The target is a type II toxin-antitoxin system HicB family antitoxin from the PVC group.

Target sequence: MKTLFDYQVACRRDDNGSFAAYAPALTGCHAIGETPEAAQSELHHVFDMIVEEYREQGKPLPADDDLPPARSG

Starting nanobody binder, numbered sequentially along its chain: EVQLVESGGGLVQPGGSLRLSCTTSTSLSSILKMGWYRQAPGKQRELVASITRGGSTDYADSMKGRFTISRDNARNTVFLEMNNLTTEDTAVYYCNALLDIDGETYIWYWGQGTQVTVSS

Here is the predicted structure of the unmutated complex.
């Protein structure tokens, strides 16, 4: 079973000093925190929900084929 | 692309000591935090120790007093000194780094891991 540790994770600092962590290979896998570590911790919870969504739809999780891009949106 | 290369793992007897090294392909001044995680068979990966760019350290409770993390900026290397090892310390140890890319984007990089086996 894959975990968030199997995916590249990045985060961006926003204007107000918060951090948005995300896994580029997984659409909708992002979370906000006061620090990069807090955002990453929240991202583990988001990842669990995404895994369950894929399970319910009978779809395999995407592979981590993407390079870690600096993405907005 | 940043690479993290772990070394220093191996087989050691209970009560023994090992020092792990993690060398980065980039300056440690670009790295906000480095850390060591470990994953034993059948268990989740867990934090062992971390050290910030400013030198502040954090340790998991079960490792306090036995493990020491340190960094050498001149060699782009972070060390984990492990003492009084027990069989419960057997795991793959991974180096992790939170890299500052451009002041706005930060990326976590992982090494490929080094095996530590504690067995009599």
């Amino acid at each position: 079973m894959k975990t968030l540790f199997d995916y590249q994770v990045a985060c961006r600092r926003d204007d107000n000093g918060s951090f948005a962590a995300y896994a580029p290979a997984l659409t909708g896998c992002h979370a906000i925190g006061e620090t990069p570590e807090a955002a990453q911790s929240e991202l583990h919870h988001v990842f669990d929900m995404i895994v369950e969504e894929y399970r319910e739809q009978g779809k395999p999780l995407p592979a981590d084929d993407d390079l870690p891009p600096a993405r907005s949106g | 692309e940043v690479q993290l290369v772990e070394s220093g793992g191996g087989l050691v007897q209970p009560g023994g000591s090992l020092r792990l090294s993690c060398t980065t392909s980039t300056s440690l001044s670009s790295i906000l935090k480095m850390g060591w995680y470990r994953q034993a068979p059948g268990k989740q990966r867990e934090l062992v120790a971390s050290i910030t760019r400013g030198g502040s350290t954090d340790y998991a409770d079960s490792m306090k007093g036995r493990f020491t993390i340190s960094r050498d900026n001149a060699r782009n290397t972070v060390f984990l000194e492990m003492n009084n090892l027990t069989t419960e310390d057997t795991a793959v140890y991974y180096c992790n780094a939170l890299l500052d890319i451009d002041g706005e984007t930060y990326i976590w990089y992982w090494g490929q891991g080094t095996q530590v086996t504690v067995s009599s």

All structures and effects on binding described here are computed predictions, not measurements.

## Step 1: Y106E and I107E

What happens when Y106E and I107E put two acidic side chains into the binder's CDR3?

Prediction: Predicted affinity falls sharply, and the starting design is kept. Binder Y106 originally lies against target C11 and F19, sharing a backbone hydrogen bond with C11, while binder I107 meets target Q8 and P68. The mutant has no reliable bound arrangement. Burying charge on largely nonpolar surfaces is probably costly, though either mutation could be responsible.

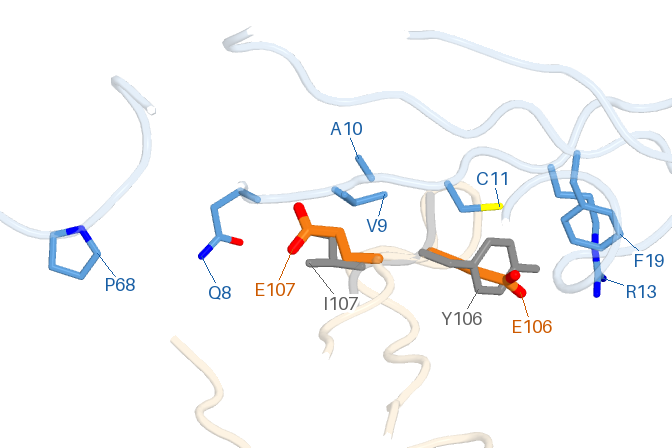
Y106E and I107E near target Q8, C11, F19 and P68, with old side chains gray, new ones orange and target residues blue. These views use one predicted model apiece and draw its polar contacts as dashes; the text goes by what most predictions agree on, which may be fewer bonds.

## Step 2: Y106F

How does the binder respond to Y106F, which removes only the tyrosine's hydroxyl?

Prediction: The mutation is expected to enhance affinity, giving the best design so far. F106 keeps the backbone bond to target C11 and the contacts with C11 and F19, and also rests against target R13. A ring without a polar tip may settle more comfortably into this patch.

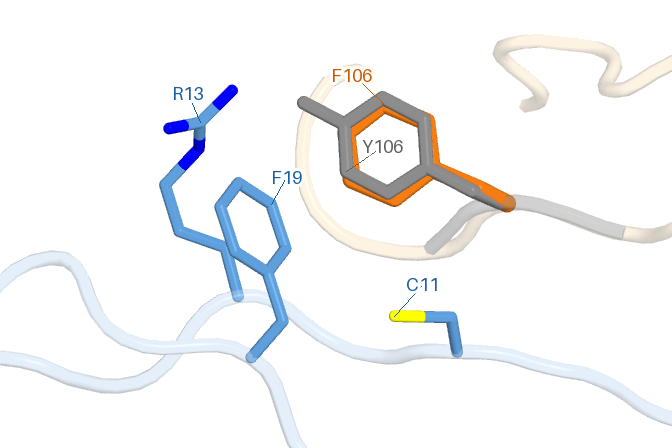
Y106F beside target C11, R13 and F19.

## Step 3: T105W and Y109F

With F106 in place, what do the CDR3 mutations T105W and Y109F do?

Prediction: The calculation disfavors the pair, and it is dropped. Binder T105 only grazes target C11, R12 and Y22, whereas W105 presses against these and A10. Binder residue 109 brushes target Q8 either way, and contact with target A10 passes from binder W108 to I107. The bulky new ring may disturb its neighbors' fit, although the lost hydroxyl at 109 could also matter.

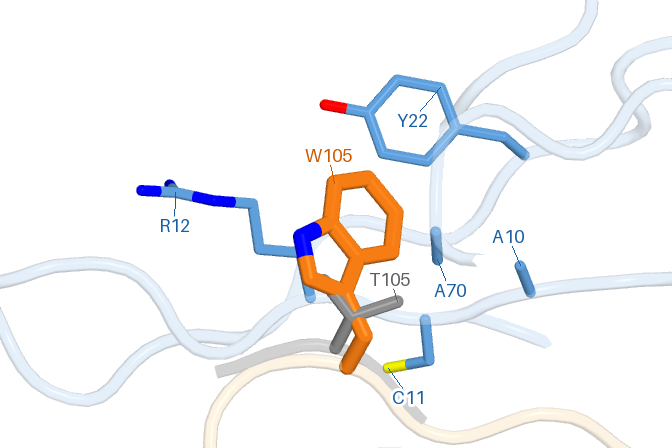
T105W among target A10, C11, R12 and Y22.

## Step 4: G103H and F106W

G103H and F106W both enlarge CDR3 residues. How does the design fare?

Prediction: They are predicted to diminish binding greatly, and neither is kept. Binder G103 had skimmed target R13, with F106 against target C11, R13 and F19, but the mutant cannot be placed with confidence. Tryptophan may be too large for that patch, or the loop may need glycine's backbone freedom.

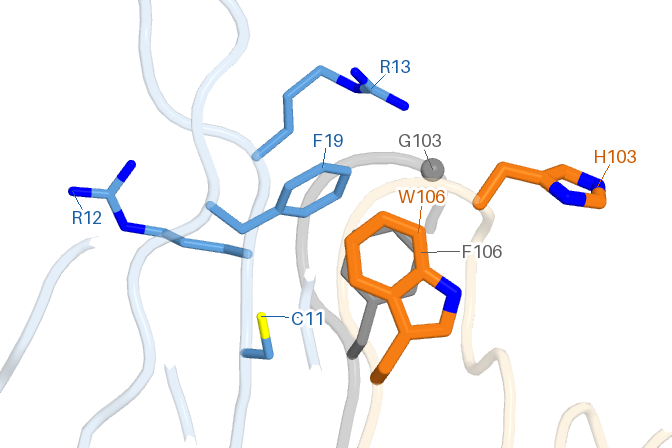
G103H and F106W with target C11, R12, R13 and F19.

## Step 5: F106L and Y109F

What follows if F106L trades the ring for a branched side chain, alongside Y109F?

Prediction: Predicted affinity falls, so F106 and Y109 stay. L106 retains the backbone bond to target C11 and contacts with C11 and F19, but touches target P36 in place of R13. Binder E104 loses its backbone bond to target R13, binder residue 109 loses its faint contact with target Q8, and target A10 again passes from binder W108 to I107. Leucine may support the loop less well, but Y109F could share the blame.

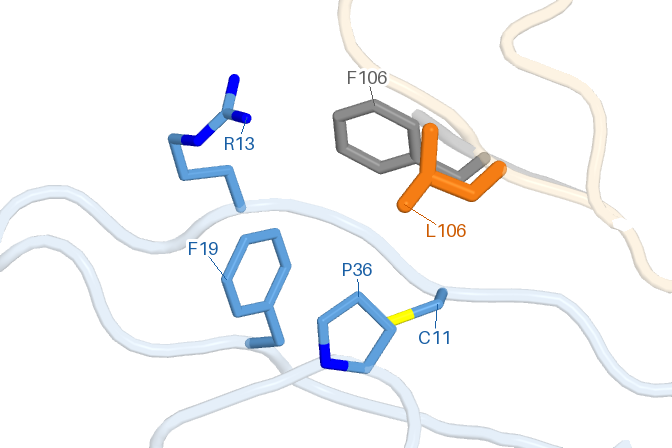
F106L near target C11, R13, F19 and P36.

## Step 6: G103K and F106L

How does F106L perform when its partner is G103K?

Prediction: This pair is strongly disfavored by the calculation and is discarded. No dependable complex emerges. Since L106 still allowed one in step 5, suspicion falls on G103K, which removes a flexible glycine and brings positive charge near target R13.

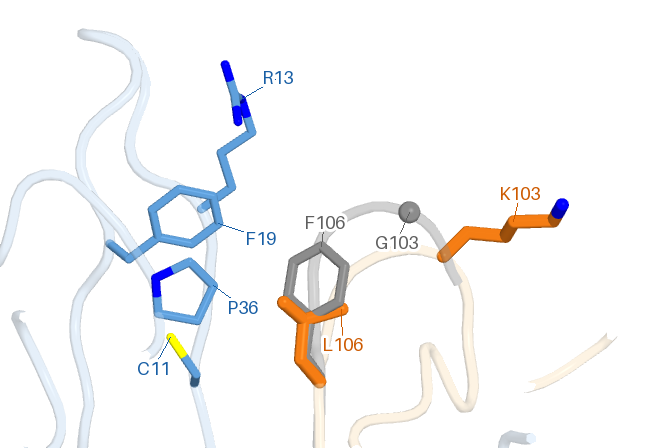
G103K and F106L beside target C11, R13, F19 and P36.

## Step 7: K33R and T52S

What is the effect of K33R in CDR1 together with T52S in CDR2?

Prediction: Predicted affinity is about the same, and the best design so far still carries only Y106F. Lysine and arginine at binder position 33 both lie against target E37 and form a salt bridge with it, so either positive group seems to serve. Binder residue 52 makes no lasting target contact before or after.

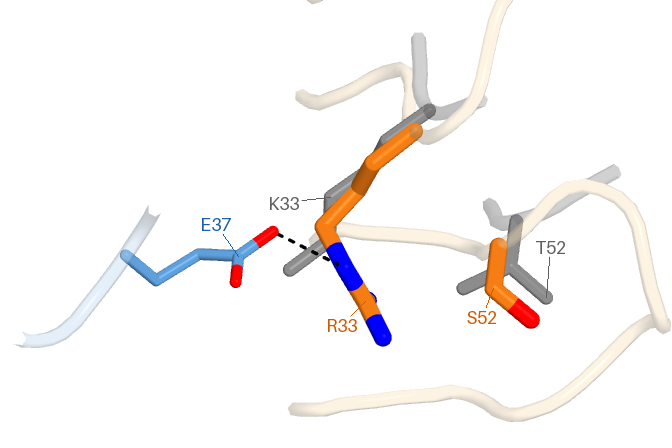
K33R and T52S shown with target E37.

## Step 8: L98I and F106M

L98I and F106M exchange nonpolar CDR3 residues for other nonpolar ones. What results?

Prediction: The pair is expected to reduce affinity severely and is set aside. Binder L98 had rested on target P36, and F106 on the patch around target C11 and F19; now the binder's placement is uncertain. Isoleucine branches closer to the backbone and methionine lacks a flat ring, so shape may matter at either site.

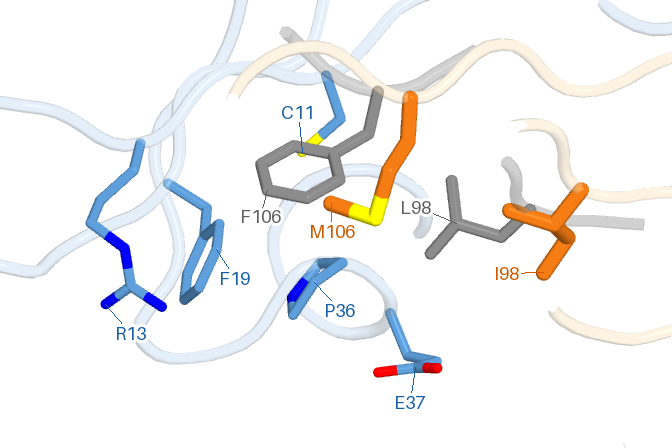
L98I and F106M near target C11, R13, F19 and P36.

## Step 9: L98A and T105V

What if L98A shortens one CDR3 side chain while T105V makes another nonpolar?

Prediction: Predicted affinity drops steeply, and both mutations are left behind. No well-defined complex remains. Alanine probably cannot reach target P36 as leucine did, though the effect of losing binder T105's hydroxyl near target R12 and Y22 cannot be separated out.

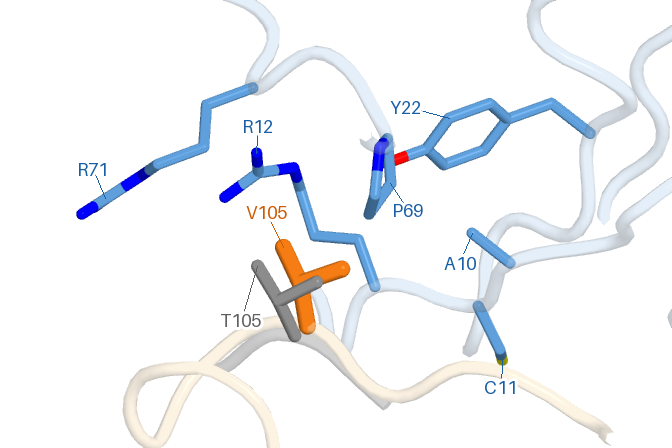
T105V with target A10, C11, R12 and Y22.

## Step 10: L98R and E104A

How does making CDR3 more positive through L98R and E104A affect the design?

Prediction: Binding is predicted to diminish greatly, so the best design so far stands. Binder L98 had covered target P36 and binder E104 had paired its backbone with target R13, but the mutant finds no convincing position. Arginine may suit the proline poorly, and removing an acid near R13 may add to the cost. Each L98 replacement has fared badly, though always with a second mutation.

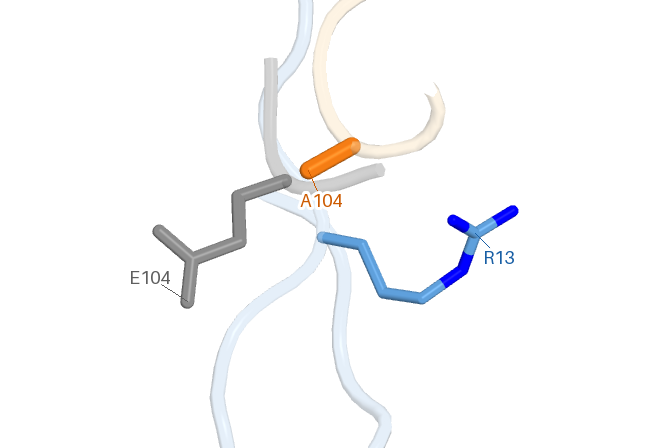
E104A next to target R13.

## Step 11: L32R and T105D

What comes of adding opposite charges, with L32R in CDR1 and T105D in CDR3?

Prediction: Predicted affinity rises, and both join Y106F in the best design so far. Binder L32 had no persistent target contact, whereas R32 lies on target P36 and forms a salt bridge with target E37. Binder D105 replaces threonine's glancing contacts with a salt bridge to target R12. Each new charge meets an opposite one, which plausibly explains the gain, though their separate shares are unknown.

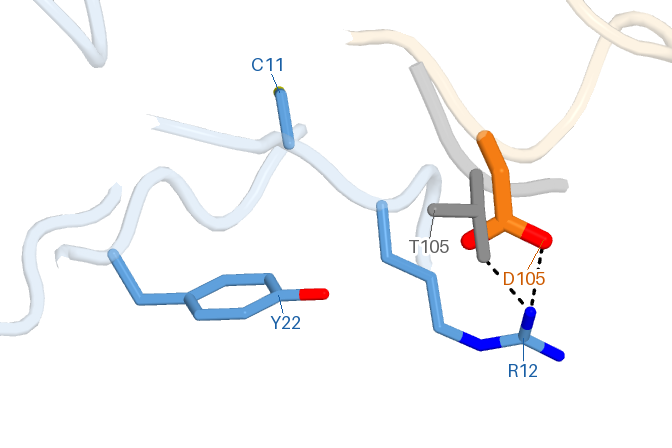
T105D beside target C11, R12 and Y22.

## Step 12: E104W and W108H

How does this updated design respond to E104W and W108H in CDR3?

Prediction: The calculation heavily disfavors them, and they are not adopted. Binder W108 had spanned target V9, A10, C11, P36 and Q40, with a backbone bond to V9, while binder E104 bonded to the backbone of target R13. The mutant yields no trustworthy complex. Histidine is probably too small and polar to replace that broad ring, and bulk at 104 may also interfere.

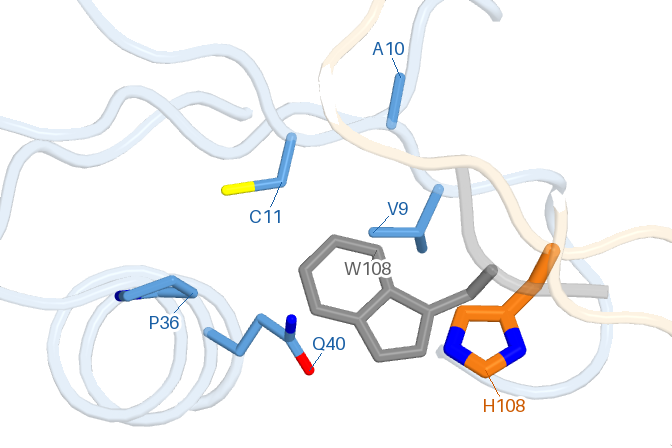
W108H among target V9, A10, C11, P36 and Q40.

## Step 13: R32K and G103S

What do R32K in CDR1 and G103S in CDR3 do together?

Prediction: They are expected to reduce affinity sharply, so R32 and G103 remain. The binder no longer has a clear placement. Lysine keeps the charge but may not reproduce arginine's fit against target P36 and E37. Since even leucine at 32 allowed a complex, losing the glycine beside target R13 seems the likelier cause.

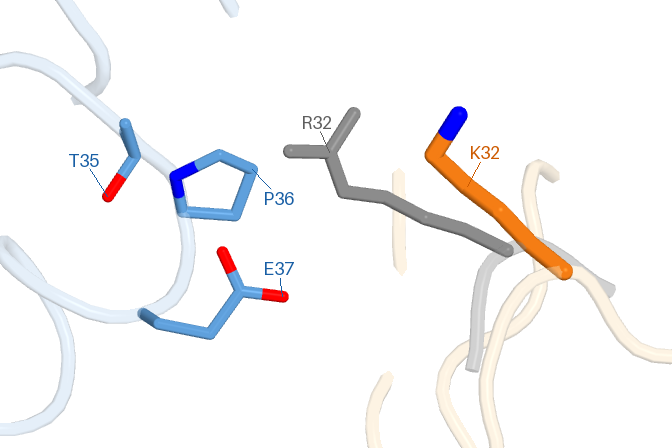
R32K near target T35, P36 and E37.

## Step 14: D105Y and F106K

What happens when neighboring CDR3 residues change through D105Y and F106K?

Prediction: Predicted affinity falls a long way, and the pair is rejected. In the best design so far, binder D105 pairs with target R12, and binder F106 sits against target C11, F19 and P36. The mutant's bound geometry is uncertain, but tyrosine cannot form that salt bridge and lysine brings charge to a nonpolar patch. Both could contribute.

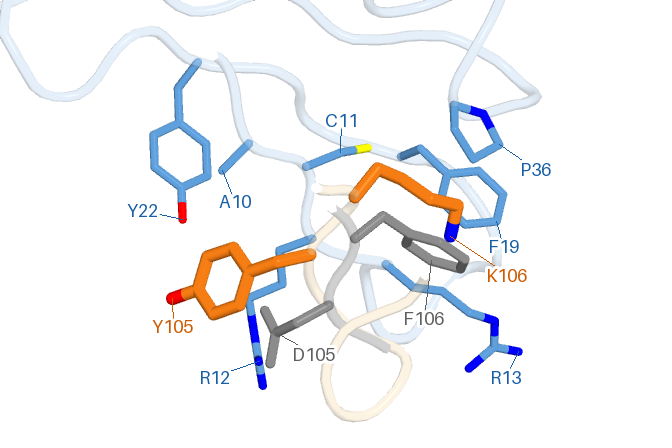
D105Y and F106K, laid onto the earlier design's pose, with target C11, R12, F19 and P36.

## Step 15: K33R

With arginine now at binder position 32, what does K33R do alone?

Prediction: Expected affinity is essentially unchanged, and K33 is retained. As in step 7, either side chain contacts target E37 and forms a salt bridge with it. This suggests that the exact shape of the positive group matters little here.

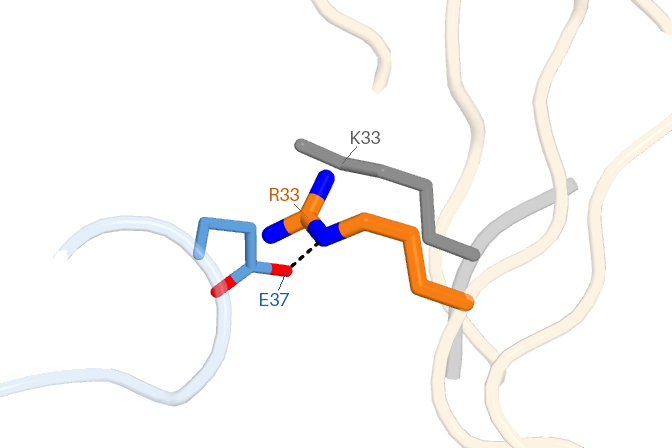
K33R beside target E37.

## Step 16: I107W

How does the larger CDR3 side chain introduced by I107W affect the design?

Prediction: It is predicted to diminish binding, so I107 stays. The isoleucine only brushes target Q8, V9 and A10, while tryptophan lies against them and reaches target P24, P68 and P69. These added contacts do not explain the loss, but they show that touching more of the target need not improve a design.

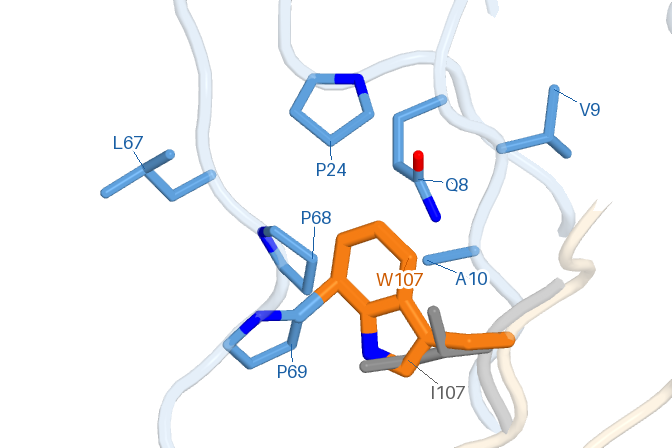
I107W with target Q8, V9, A10, P24, P68 and P69.

## Step 17: W108E

What is the result of W108E, which swaps a CDR3 ring for an acid?

Prediction: Predicted affinity plunges, and W108 is kept. With glutamate, no credible bound arrangement is found. This single mutation isolates the importance of the tryptophan, whose broad surface across target V9, A10, C11, P36 and Q40 presumably cannot be replaced by a smaller, charged group.

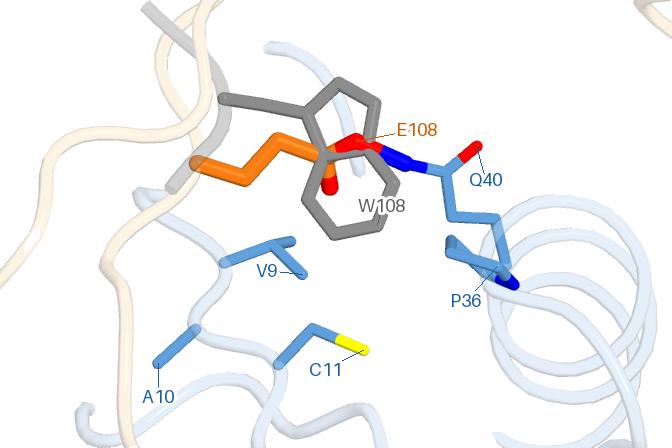
W108E near target V9, A10, C11, P36 and Q40.

## Step 18: F106L

What does F106L do when it is the only mutation?

Prediction: It is strongly disfavored by the calculation and is not carried forward. Like phenylalanine, leucine bonds to the backbone of target C11 and touches target C11, F19 and P36, so the contacts alone do not account for the difference. A flat ring may fill the space more snugly, which would also fit step 5.

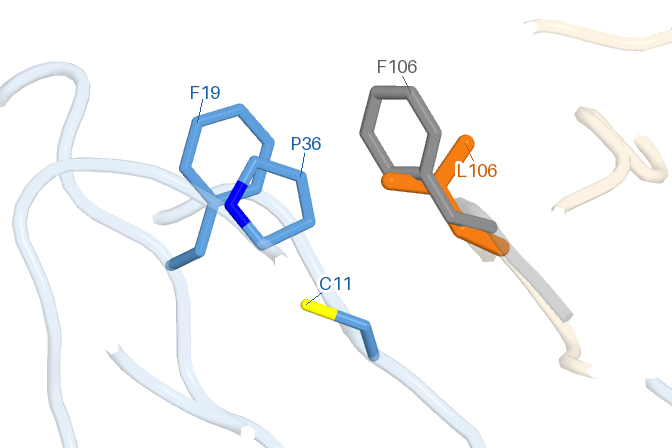
F106L beside target C11, F19 and P36.

## Step 19: L99H and E104D

How does the design fare with L99H and E104D, both in CDR3?

Prediction: The pair is predicted to boost binding and gives the best design so far. Binder D104 keeps the backbone bond to target R13, and now also nestles against that arginine and forms a salt bridge with it. The shorter acid may position its charge better. Binder residue 99 has no stable target contact in either form, although an indirect contribution from L99H remains possible.

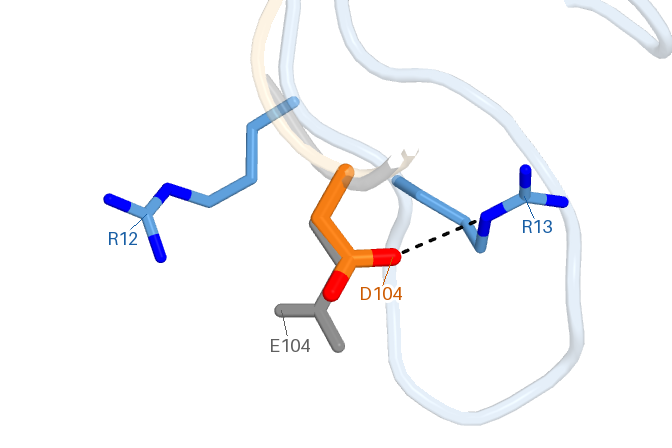
E104D with target R12 and R13.

## What the predictions favor

The best design overall carries L32R, L99H, E104D, T105D and Y106F. Its predicted affinity is far above that of the starting nanobody, and its interface is modelled with confidence.

Final sequence: EVQLVESGGGLVQPGGSLRLSCTTSTSLSSIRKMGWYRQAPGKQRELVASITRGGSTDYADSMKGRFTISRDNARNTVFLEMNNLTTEDTAVYYCNALHDIDGDDFIWYWGQGTQVTVSS

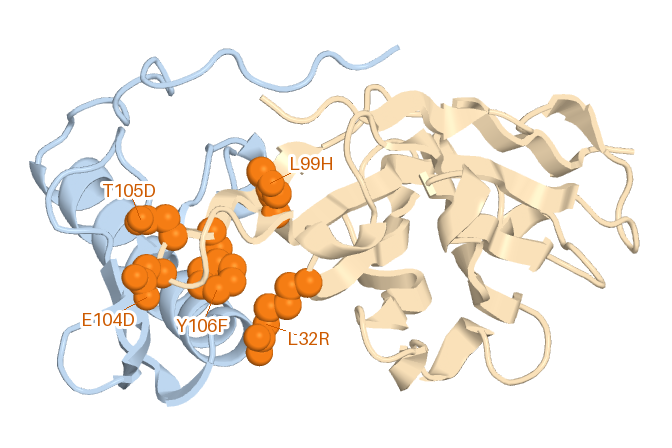
The whole final complex, with the target pale blue, the binder pale orange and side chains that differ from the start as orange spheres.

The predictions favor a CDR3 that runs along the target, with binder residues 104, 106 and 108 making backbone hydrogen bonds to target R13, C11 and V9. Single mutations give the clearest support to two binder rings: phenylalanine at 106, against target C11, F19 and P36, and tryptophan at 108, reaching from target V9 to P36 and Q40. Binder L98 also covers target P36, and binder G103 gives a backbone bond to target R13. Both look worth preserving, though they were changed only in pairs. Binder framework residues Y37, R45 and W110 contact target F5 and remain untested.

Around this core, the calculation favors complementary charges: aspartates at binder positions 104 and 105 facing target R13 and R12, and arginine at 32 with either lysine or arginine at 33 facing target E37. It disfavors charged or smaller replacements for F106 and W108, and tryptophan at 107. Variants with large aromatics at 104 or 105, or tryptophan at 106, also lose predicted affinity, although each carries a second mutation.